# Chemistry at a lysine-studded strand surface: a minibinder for an exo-alpha-sialidase

How does a small protein hold on to a surface that is greasy and positively charged at once? That was the problem posed by our target, the exo-alpha-sialidase from Acidithiobacillus marinus, possibly just one domain of it. Its strands offered leucines and phenylalanines, which want nonpolar partners, but lysines stood among them, and polar loops lay alongside. A binder had to cover the grease without stranding the charges.

Nothing here was measured: the structures are models, and every verdict on binding is a prediction based on how a modelled interface scored.

Target sequence: MARGSSFRDITQVVSLNGYTTKSSNAPFLVGNHLVSFKYSFNQNTGQQLDSIGTLNVKTLKFTKINTKPLGIYGSVISNVSGAGKHFVVSGSIDNKKMNPVDIIVDNDRAKLVKAIVPGVSIYFNGKLFLCRAGSEFSSSHKLYISNNGITWRSVK

Starting binder, 72 residues: MRRLYIKKVEDGDGDIDIEALTEEEYQEYLKKYELPPDRYAYAVRADGYDPDNPNSPDNKILFFFIIDVPED

Folding the sequences together gives this model.
Amino acid sequence: MARGSSFRDITQVVSLNGYTTKSSNAPFLVGNHLVSFKYSFNQNTGQQLDSIGTLNVKTLKFTKINTKPLGIYGSVISNVSGAGKHFVVSGSIDNKKMNPVDIIVDNDRAKLVKAIVPGVSIYFNGKLFLCRAGSEFSSSHKLYISNNGITWRSVK
Amino acid sequence: MRRLYIKKVEDGDGDIDIEALTEEEYQEYLKKYELPPDRYAYAVRADGYDPDNPNSPDNKILFFFIIDVPED
């Protein structure tokens, strides 16, 4: 497991040189890729997503994807799922502050798509992307599936 | 499982780099920065970091992770 305390307590980060950063900077493991995110801060727009970095864990090749043109501000990434060359970044991601989107990374290029369920993590089971919608006040929940993280259909 | 020792470098102008280290290189970094051996993740400011100039490309933050990945 690339992150989380259940494996190695990797959420704790300590620096004895008198400086520390947040332990939440651990990369996501997606197929054979470690995926990480670099943010900057702008007083007028808040946090901005500058790049997505990927490391292939078998070849050790690093790739950087410039995401500044996507105009993503104030994002909270909750999951990264898919295969190493095609994956979905999900969570509370907004390119105009108010319209949640997902980021699709395909062959080292990133683009935005409308989130099928705003603010909800997208998972990958090895074959399909999965997204569940529902209300805590409803006895029914919808499951959405997708082959690509872009086009979805409801099941059940 | 196969263990990786990962160094991630971020700088003040938005650049990022990630590389895998040998175990020996990783231990050399722990010694250099006087980091305790009982952690799976570290973050340090590189030598010469200036907190008053946060957007400088010379301001680097190094992250070190131990990550176990499935074998083929």

In the starting model, binder strands 1, 2 and 4 did most of the work. Ile6 packed on target Leu34, Ile18 on target Leu55 and Phe62, and Asp15 formed a salt bridge with target Lys64. This design was our first template. Each variant was compared with the template of the moment and replaced it only if predicted to bind better.

## Glu34Asp

The variant Glu34Asp, in a binder loop, was predicted to leave binding about unchanged, so the template stayed. Neither the old side chain nor the new one held a steady target contact, although the pose shifted. The change kept the negative charge and shortened the side chain by one carbon, which probably matters little so far from the target.

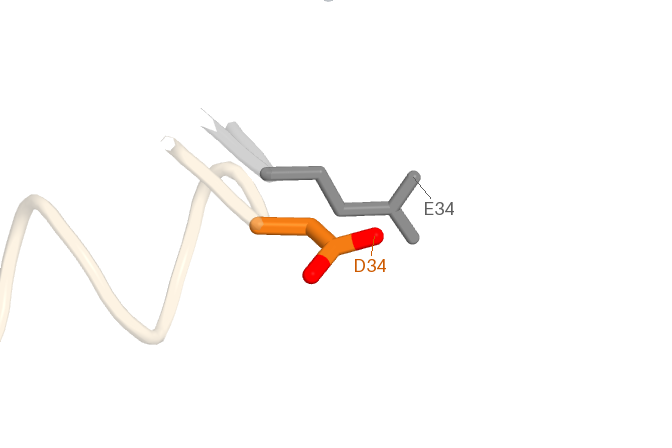
Close-up of Glu34Asp, old side chain gray and new one orange; no target residue, which would be blue, is close enough to be drawn. These views use one predicted model apiece and draw its polar contacts as dashes; some don't hold up in repeat predictions, and the text doesn't count them.

## Ala20Gly

Next, on strand 2, came Ala20Gly, which was expected to reduce affinity; the template stayed. Ala20 had packed on target Leu60. The variant's model gave no trustworthy placement, so its new contacts are unknown. Glycine has no side chain, and losing that small nonpolar contact may have contributed.

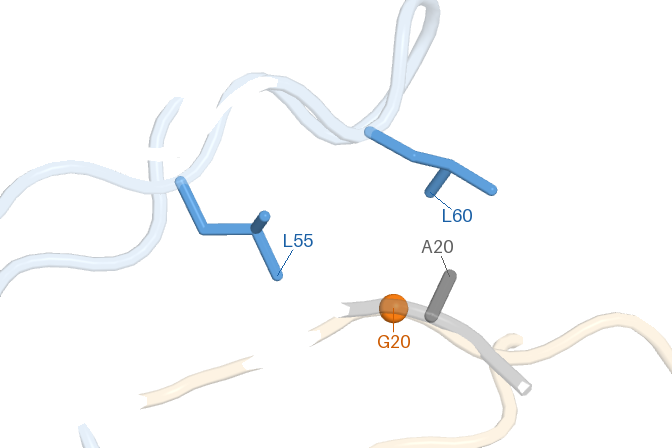
Close-up of Ala20Gly with target residues Leu55 and Leu60.

## Ile18Val

Also on strand 2, Ile18Val was predicted to make no real difference to binding, and the template was kept. Val18 still packed on target Leu55 and Phe62, as Ile18 had. The pose shifted, and binder Lys8 lost its hydrogen bond to target Ser36. Valine is only slightly smaller and equally nonpolar, which probably explains why so little changed.

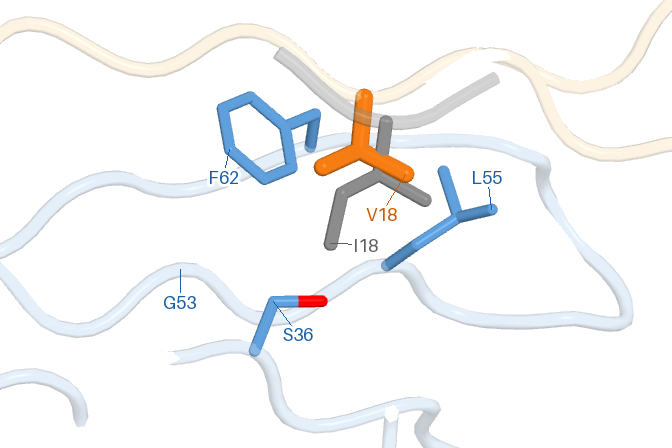
Close-up of Ile18Val with target residues Ser36, Gly53, Leu55 and Phe62.

## Ile16Glu

Ile16Glu put a charge on strand 2, yet affinity was expected to stay about the same. The template did not change. Ile16 had packed on target Ser36, Lys38 and Lys64, whereas Glu16 made only slight contact with Phe37 and Lys38. As the pose shifted, binder Ile18 picked up Leu34 and Ser36, and binder Leu35 reached Phe7. Against that, Lys8 lost its contacts with Ser36, and Glu10 lost Lys38. Perhaps the gains offset the losses; a negative charge is at least compatible with nearby lysines.

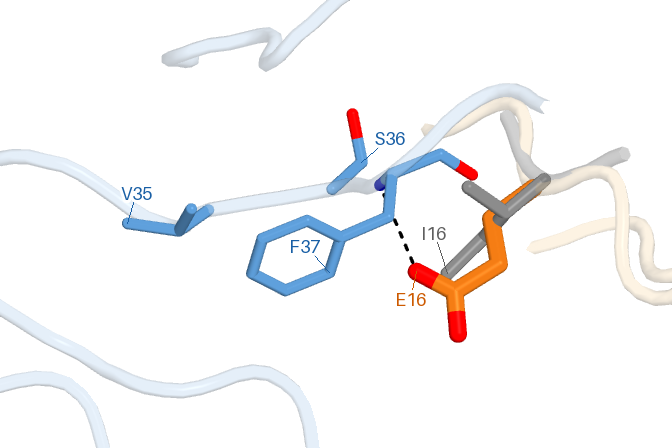
Close-up of Ile16Glu, the old binder laid onto the new pose, with target residues Val35, Ser36 and Phe37.

## Ile18Met

Back at position 18, Ile18Met was predicted to improve binding by a large margin, and it became the new template. Ile18 had packed on target Leu55 and Phe62. Met18 kept both and added Leu34, Ser36 and Thr54 in a shifted pose. The likely reason is reach: methionine is longer and more flexible than isoleucine but still nonpolar, so it could cover more of this patch.

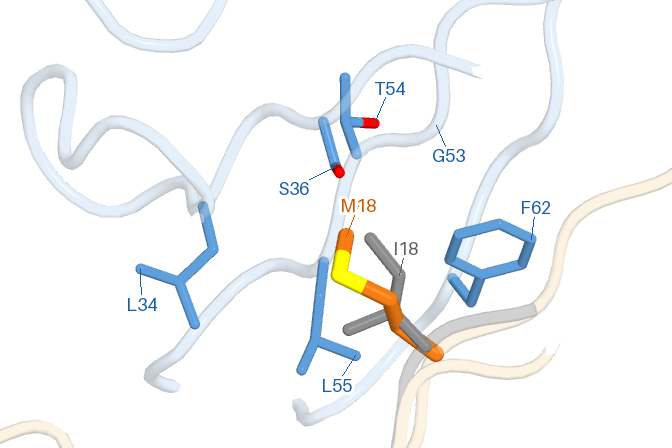
Close-up of Ile18Met with target residues Leu34, Ser36, Gly53, Thr54, Leu55 and Phe62.

## Asp15Asn + Ala41Leu + Ile67Pro

The variant Asp15Asn + Ala41Leu + Ile67Pro, spread over strands 2, 3 and 4, was expected to reduce affinity greatly. The template held. In it, Asp15 had a salt bridge with target Lys64, Ile67 packed on Ile10 and Leu34, and Ala41 made only light contacts around Ile10 to Val14. The variant had no reliable modelled pose. Neutral asparagine cannot form that salt bridge, which may have hurt, but the three changes cannot be separated.

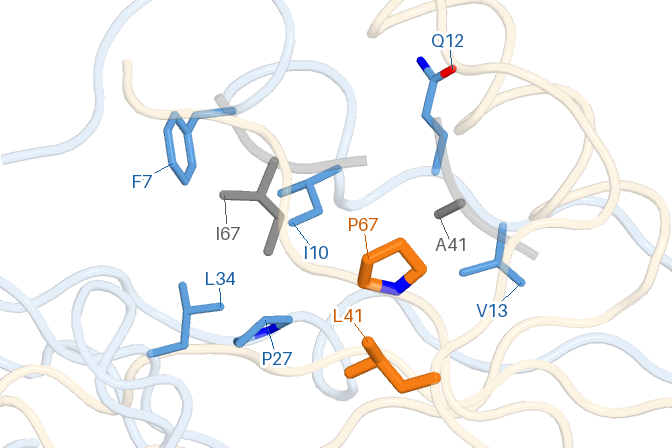
Close-up of Ala41Leu and Ile67Pro, the variant laid onto the earlier design's pose, with target residues Phe7, Ile10, Gln12, Val13, Pro27 and Leu34.

## Lys8Ser + Ala43Val + Pro70Phe

For Lys8Ser + Ala43Val + Pro70Phe, binding was predicted to be badly impaired, and the template stayed. On strand 1, the Lys8 side chain had hydrogen-bonded to the backbone of target Asn25 and also to Ser36. Ala43 and Pro70 had made only light contacts, the first near Val14, Leu16 and Thr21, the second near Leu29 and Lys58. No dependable pose emerged for the variant. Serine is much shorter than lysine and may not have spanned both partners, though the blame could lie with any of the three.

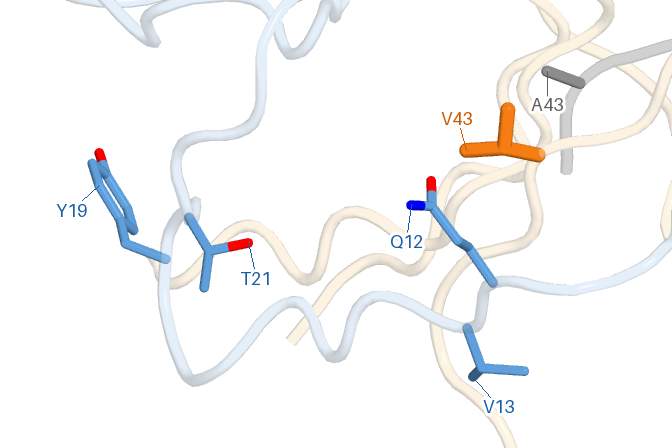
Close-up of Ala43Val with target residues Gln12, Val13, Tyr19 and Thr21.

## Glu10Gln + Met18Gln + Glu19Asp

Glu10Gln + Met18Gln + Glu19Asp, on strands 1 and 2, was expected to reduce affinity by a wide margin, leaving the template in place. Glu10 had packed on target Lys38, Met18 had covered the patch from Leu34 to Phe62, and Glu19 had only grazed Leu55. The new contacts could not be modelled with confidence. Polar glutamine is a poor match for the nonpolar surface under Met18, a plausible but unproven cause in a triple change.

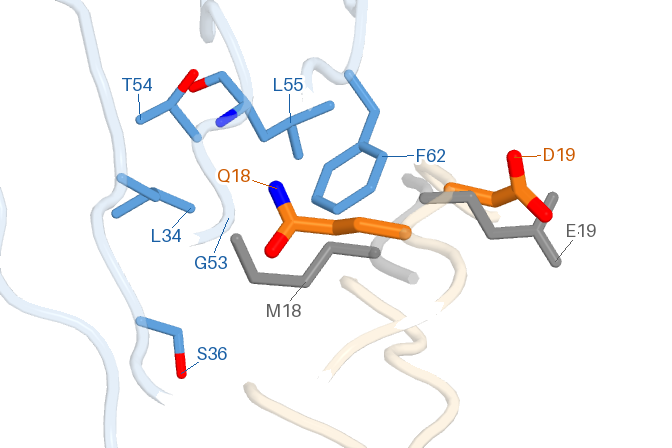
Close-up of Met18Gln and Glu19Asp, the variant laid onto the earlier design's pose, with target residues Leu34, Ser36, Gly53, Thr54, Leu55 and Phe62.

## Arg2Tyr + Glu10Lys + Ile67Val

With Arg2Tyr + Glu10Lys + Ile67Val, binding was again predicted to be much impaired, and the template survived. The Arg2 side chain had hydrogen-bonded to the backbone of target Val57, despite sitting near the like charge of Lys58. Glu10 had packed on Lys38, and Ile67 on Ile10 and Leu34. The variant's pose was too uncertain to read. Glu10Lys would set a positive charge near Lys38, so repulsion is one possible reason among the three changes.

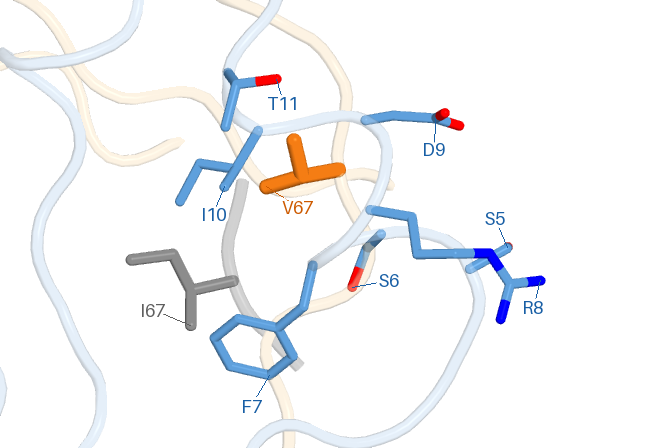
Close-up of Ile67Val, the variant laid onto the earlier design's pose, with target residues Ser5 to Thr11.

## Ile6Lys

The single change Ile6Lys, on strand 1, was expected to reduce affinity sharply, so the template remained. Ile6 had packed on target Leu34. The model could not place the variant with confidence, but here no other change shared the blame. A charged lysine probably pays a high price where a nonpolar side chain had met a leucine.

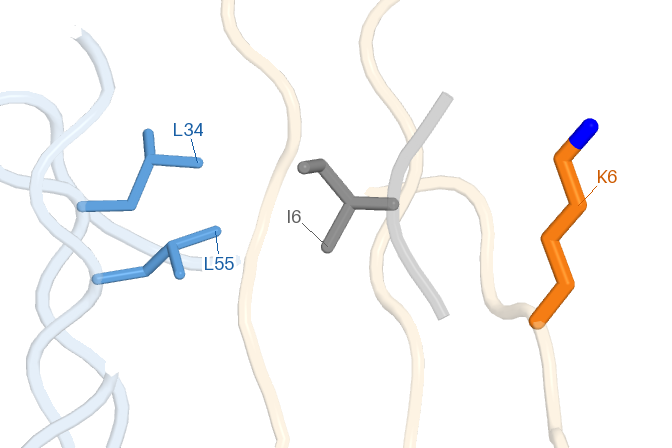
Close-up of Ile6Lys, the variant laid onto the earlier design's pose, with target residues Leu34 and Leu55.

## Phe63Tyr

On strand 4, Phe63Tyr was predicted to leave binding about where it was, and the template stood. Phe63 had packed on target Asn25. Tyr63 kept that contact, added a hydrogen bond to Asn25 and also packed on Ile10. The contacts look richer, yet no gain was predicted, and they do not tell us why. What the two residues share is an aromatic ring.

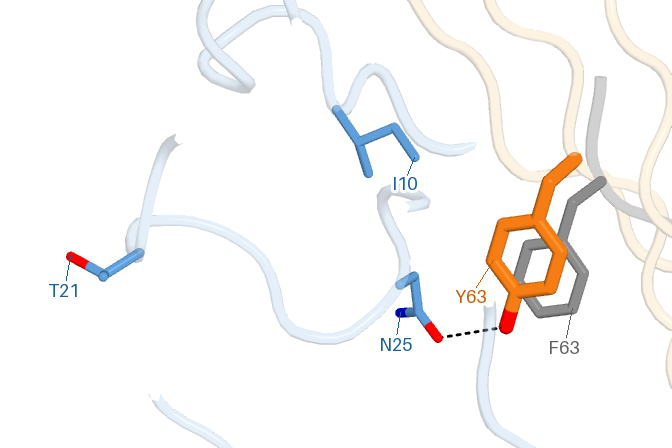
Close-up of Phe63Tyr with target residues Ile10, Thr21 and Asn25.

## Arg2Lys + Met18Ile + Ala41Ser

Arg2Lys + Met18Ile + Ala41Ser was predicted to impair binding, and the template was retained. Lys2 lost the hydrogen bond to the Val57 backbone and merely brushed that residue. Ile18 fell back to target Leu55 and Phe62. Ser41 gained side-chain hydrogen bonds to the backbone of Ile10 and Thr11. Met18Ile simply undid the earlier Ile18Met, so the shorter side chain's smaller reach probably accounts for part of the loss; the shares of the other two are unknown.

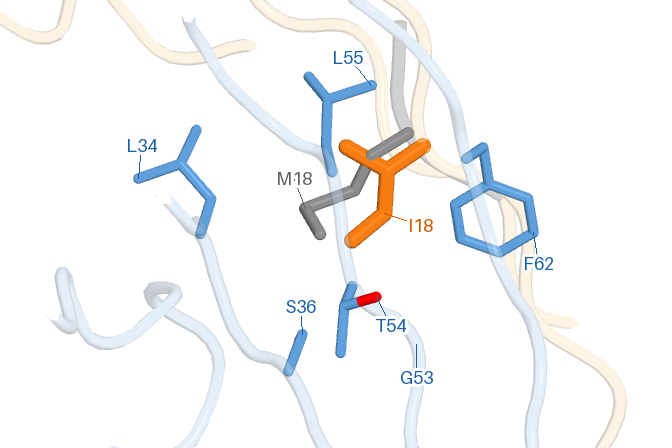
Close-up of Met18Ile with target residues Leu34, Ser36, Gly53, Thr54, Leu55 and Phe62.

## Asp13Gly + Leu35Phe + Phe65His

The variant Asp13Gly + Leu35Phe + Phe65His was expected to enhance affinity, and it became the template. In its loop, Gly13 kept the backbone hydrogen bond to target Lys68 that Asp13 had made. Position 35, also in a loop, had no steady target contact before or after. On strand 4, His65 still packed on Ala26 and Pro27 but gave up Ile10. The pose shifted, and Met18 gained Pro27. That new nonpolar contact may have helped, but the contacts do not show which change deserves the credit.

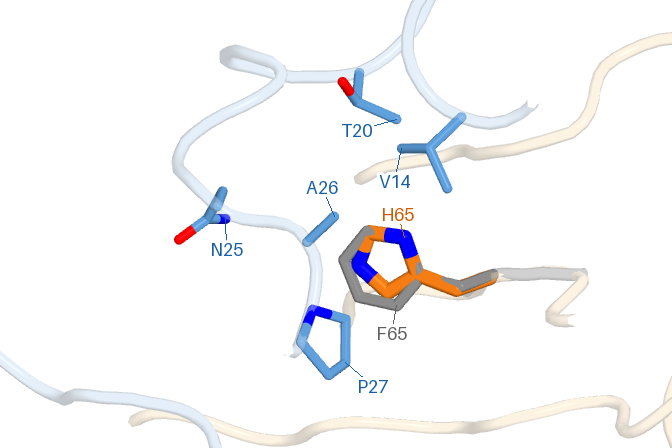
Close-up of Phe65His, the old binder laid onto the new pose, with target residues Val14, Thr20, Asn25, Ala26 and Pro27.

## Ile6Met

Ile6Met returned to strand 1 and was predicted to impair binding severely; the template was unchanged. Ile6 had packed on target Leu34, while Met6 packed on Pro27 instead. The pose shifted, and Met18 lost Leu34 too. The same swap that was favored at position 18 was strongly disfavored here. Losing both contacts with Leu34 is the likeliest reason.

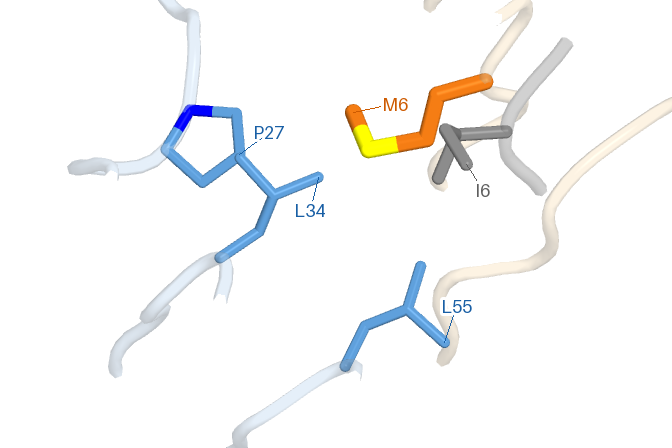
Close-up of Ile6Met with target residues Pro27, Leu34 and Leu55.

## Tyr26Phe

In helix 1, away from the target, Tyr26Phe was expected to enhance affinity, and it became the template. Neither ring held a steady target contact. Elsewhere, the Asp11 backbone gained a hydrogen bond to target Lys38 and Arg39 packed on Ser15, while Met18 lost Leu34. The change removed one hydroxyl and kept the ring. Any benefit was presumably indirect, and the contacts do not settle how it arose.

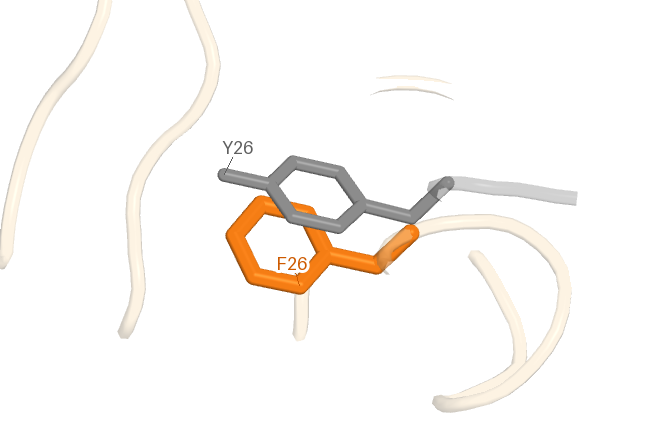
Close-up of Tyr26Phe; no target residue is close enough to be drawn.

## Gln27Leu

One residue along the same helix, Gln27Leu was predicted to impair binding greatly, so the template stayed. Gln27 had no steady target contact, and the variant yielded no pose worth trusting. Leucine replaced a polar side chain with a nonpolar one, but the contacts do not explain so large a loss.

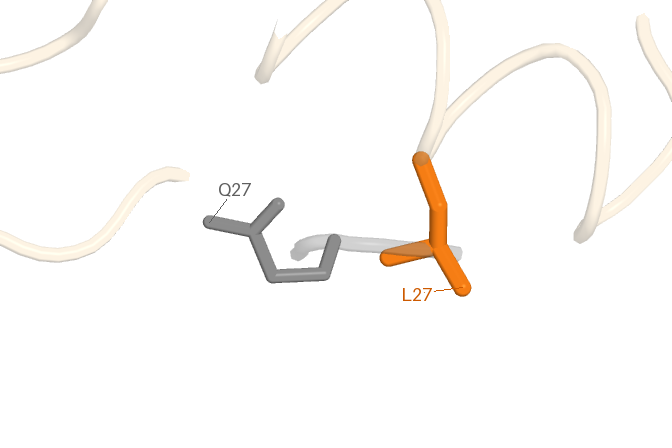
Close-up of Gln27Leu, the variant laid onto the earlier design's pose; no target residue is close enough to be drawn.

## Leu4Met + Lys8Asn + Asp17Glu

Leu4Met + Lys8Asn + Asp17Glu, on strands 1 and 2, was expected to reduce affinity, and the template held. Met4 still packed on target Val57. Glu17 kept Phe62 and gained a salt bridge with Lys64. Asn8 kept the hydrogen bond to Ser36 but lost the one to the Asn25 backbone. In the shifted pose Met18 gained Gly53, and Arg39 lost Ser15. Asparagine's shorter reach may have outweighed the new salt bridge, though the changes were not tested apart.

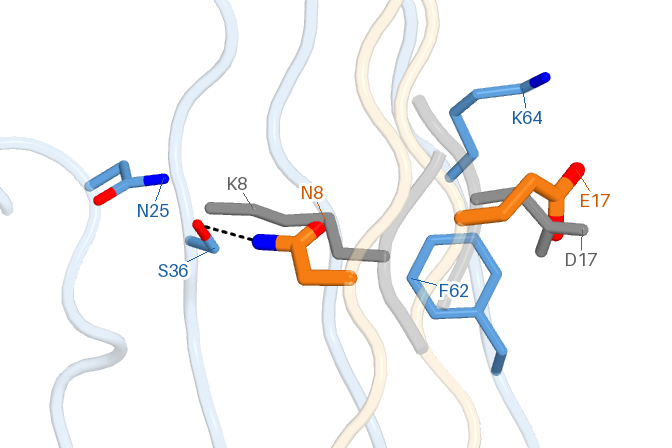
Close-up of Lys8Asn and Asp17Glu with target residues Asn25, Ser36, Phe62 and Lys64.

## Tyr33Glu + Phe63Gly + Ile66Leu

The variant Tyr33Glu + Phe63Gly + Ile66Leu was predicted to impair binding by a large margin, and the template was kept. Phe63 had packed on target Asn25; Tyr33, in helix 1, and Ile66, on strand 4, had no steady target contact. The variant's contacts could not be modelled reliably. Glycine removes the aromatic ring altogether, which may have mattered, but the other two changes could have contributed.

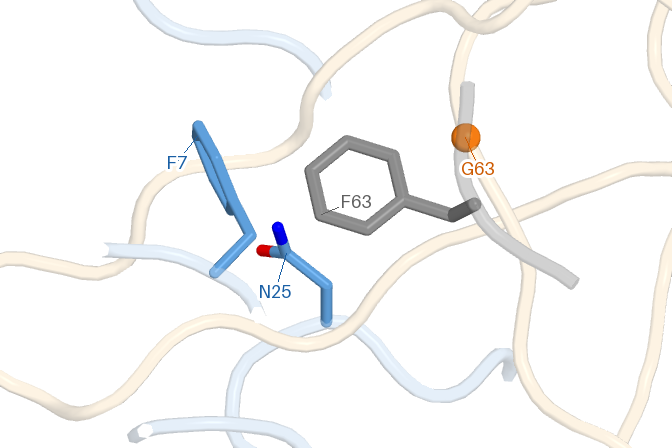
Close-up of Phe63Gly, the variant laid onto the earlier design's pose, with target residues Phe7 and Asn25.

## The final design

The best design overall was therefore the last template, carrying Ile18Met, Asp13Gly, Leu35Phe, Phe65His and Tyr26Phe. It was predicted to bind far better than the starting design, with a confidently modelled interface.

Final binder: MRRLYIKKVEDGGGDIDMEALTEEEFQEYLKKYEFPPDRYAYAVRADGYDPDNPNSPDNKILFFHIIDVPED

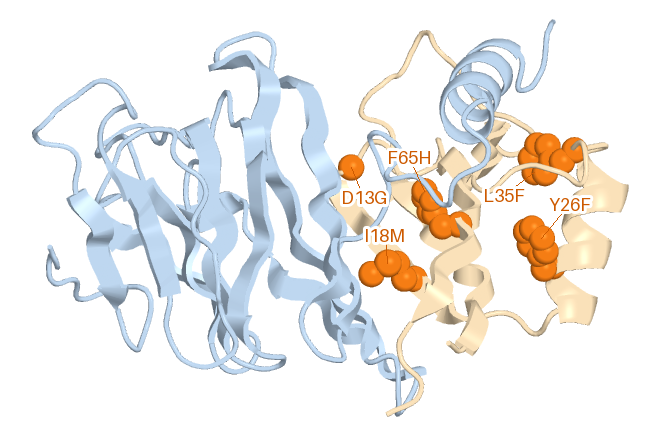
The whole final complex, target pale blue and binder pale orange, with side chains that differ from the start shown as orange spheres.

## What this target wants from a binder

The predictions favor a nonpolar core on strands 1 and 2. Position 18 wants a long, flexible, nonpolar side chain: methionine was clearly preferred to isoleucine, and valine did no better than isoleucine. Position 6 wants isoleucine against target Leu34, since lysine and methionine each failed there alone. Position 20 favors alanine over glycine. Position 16 was more forgiving, as isoleucine and glutamate came out about even.

Around that core, the predictions favor matching the target's charges and polar groups. Asp15 faces Lys64, Glu10 lies against Lys38, and Lys8 and Arg2 hydrogen-bond to the target's backbone. Every replacement tried at these four positions accompanied a loss, but always alongside other changes, so keeping them is a sensible default and not a proven rule. On strand 4, position 63 accepted either phenylalanine or tyrosine, and histidine at 65 arrived in a favorable combination.

What should be avoided? Above all, a charge at position 6. More tentatively, avoid glutamine at 18, a positive charge at 10 and glycine at 63, all seen only in combinations. And don't ignore residues that never touch the target: in helix 1, Tyr26Phe was predicted to help and Gln27Leu to do great harm, for reasons the contacts leave open.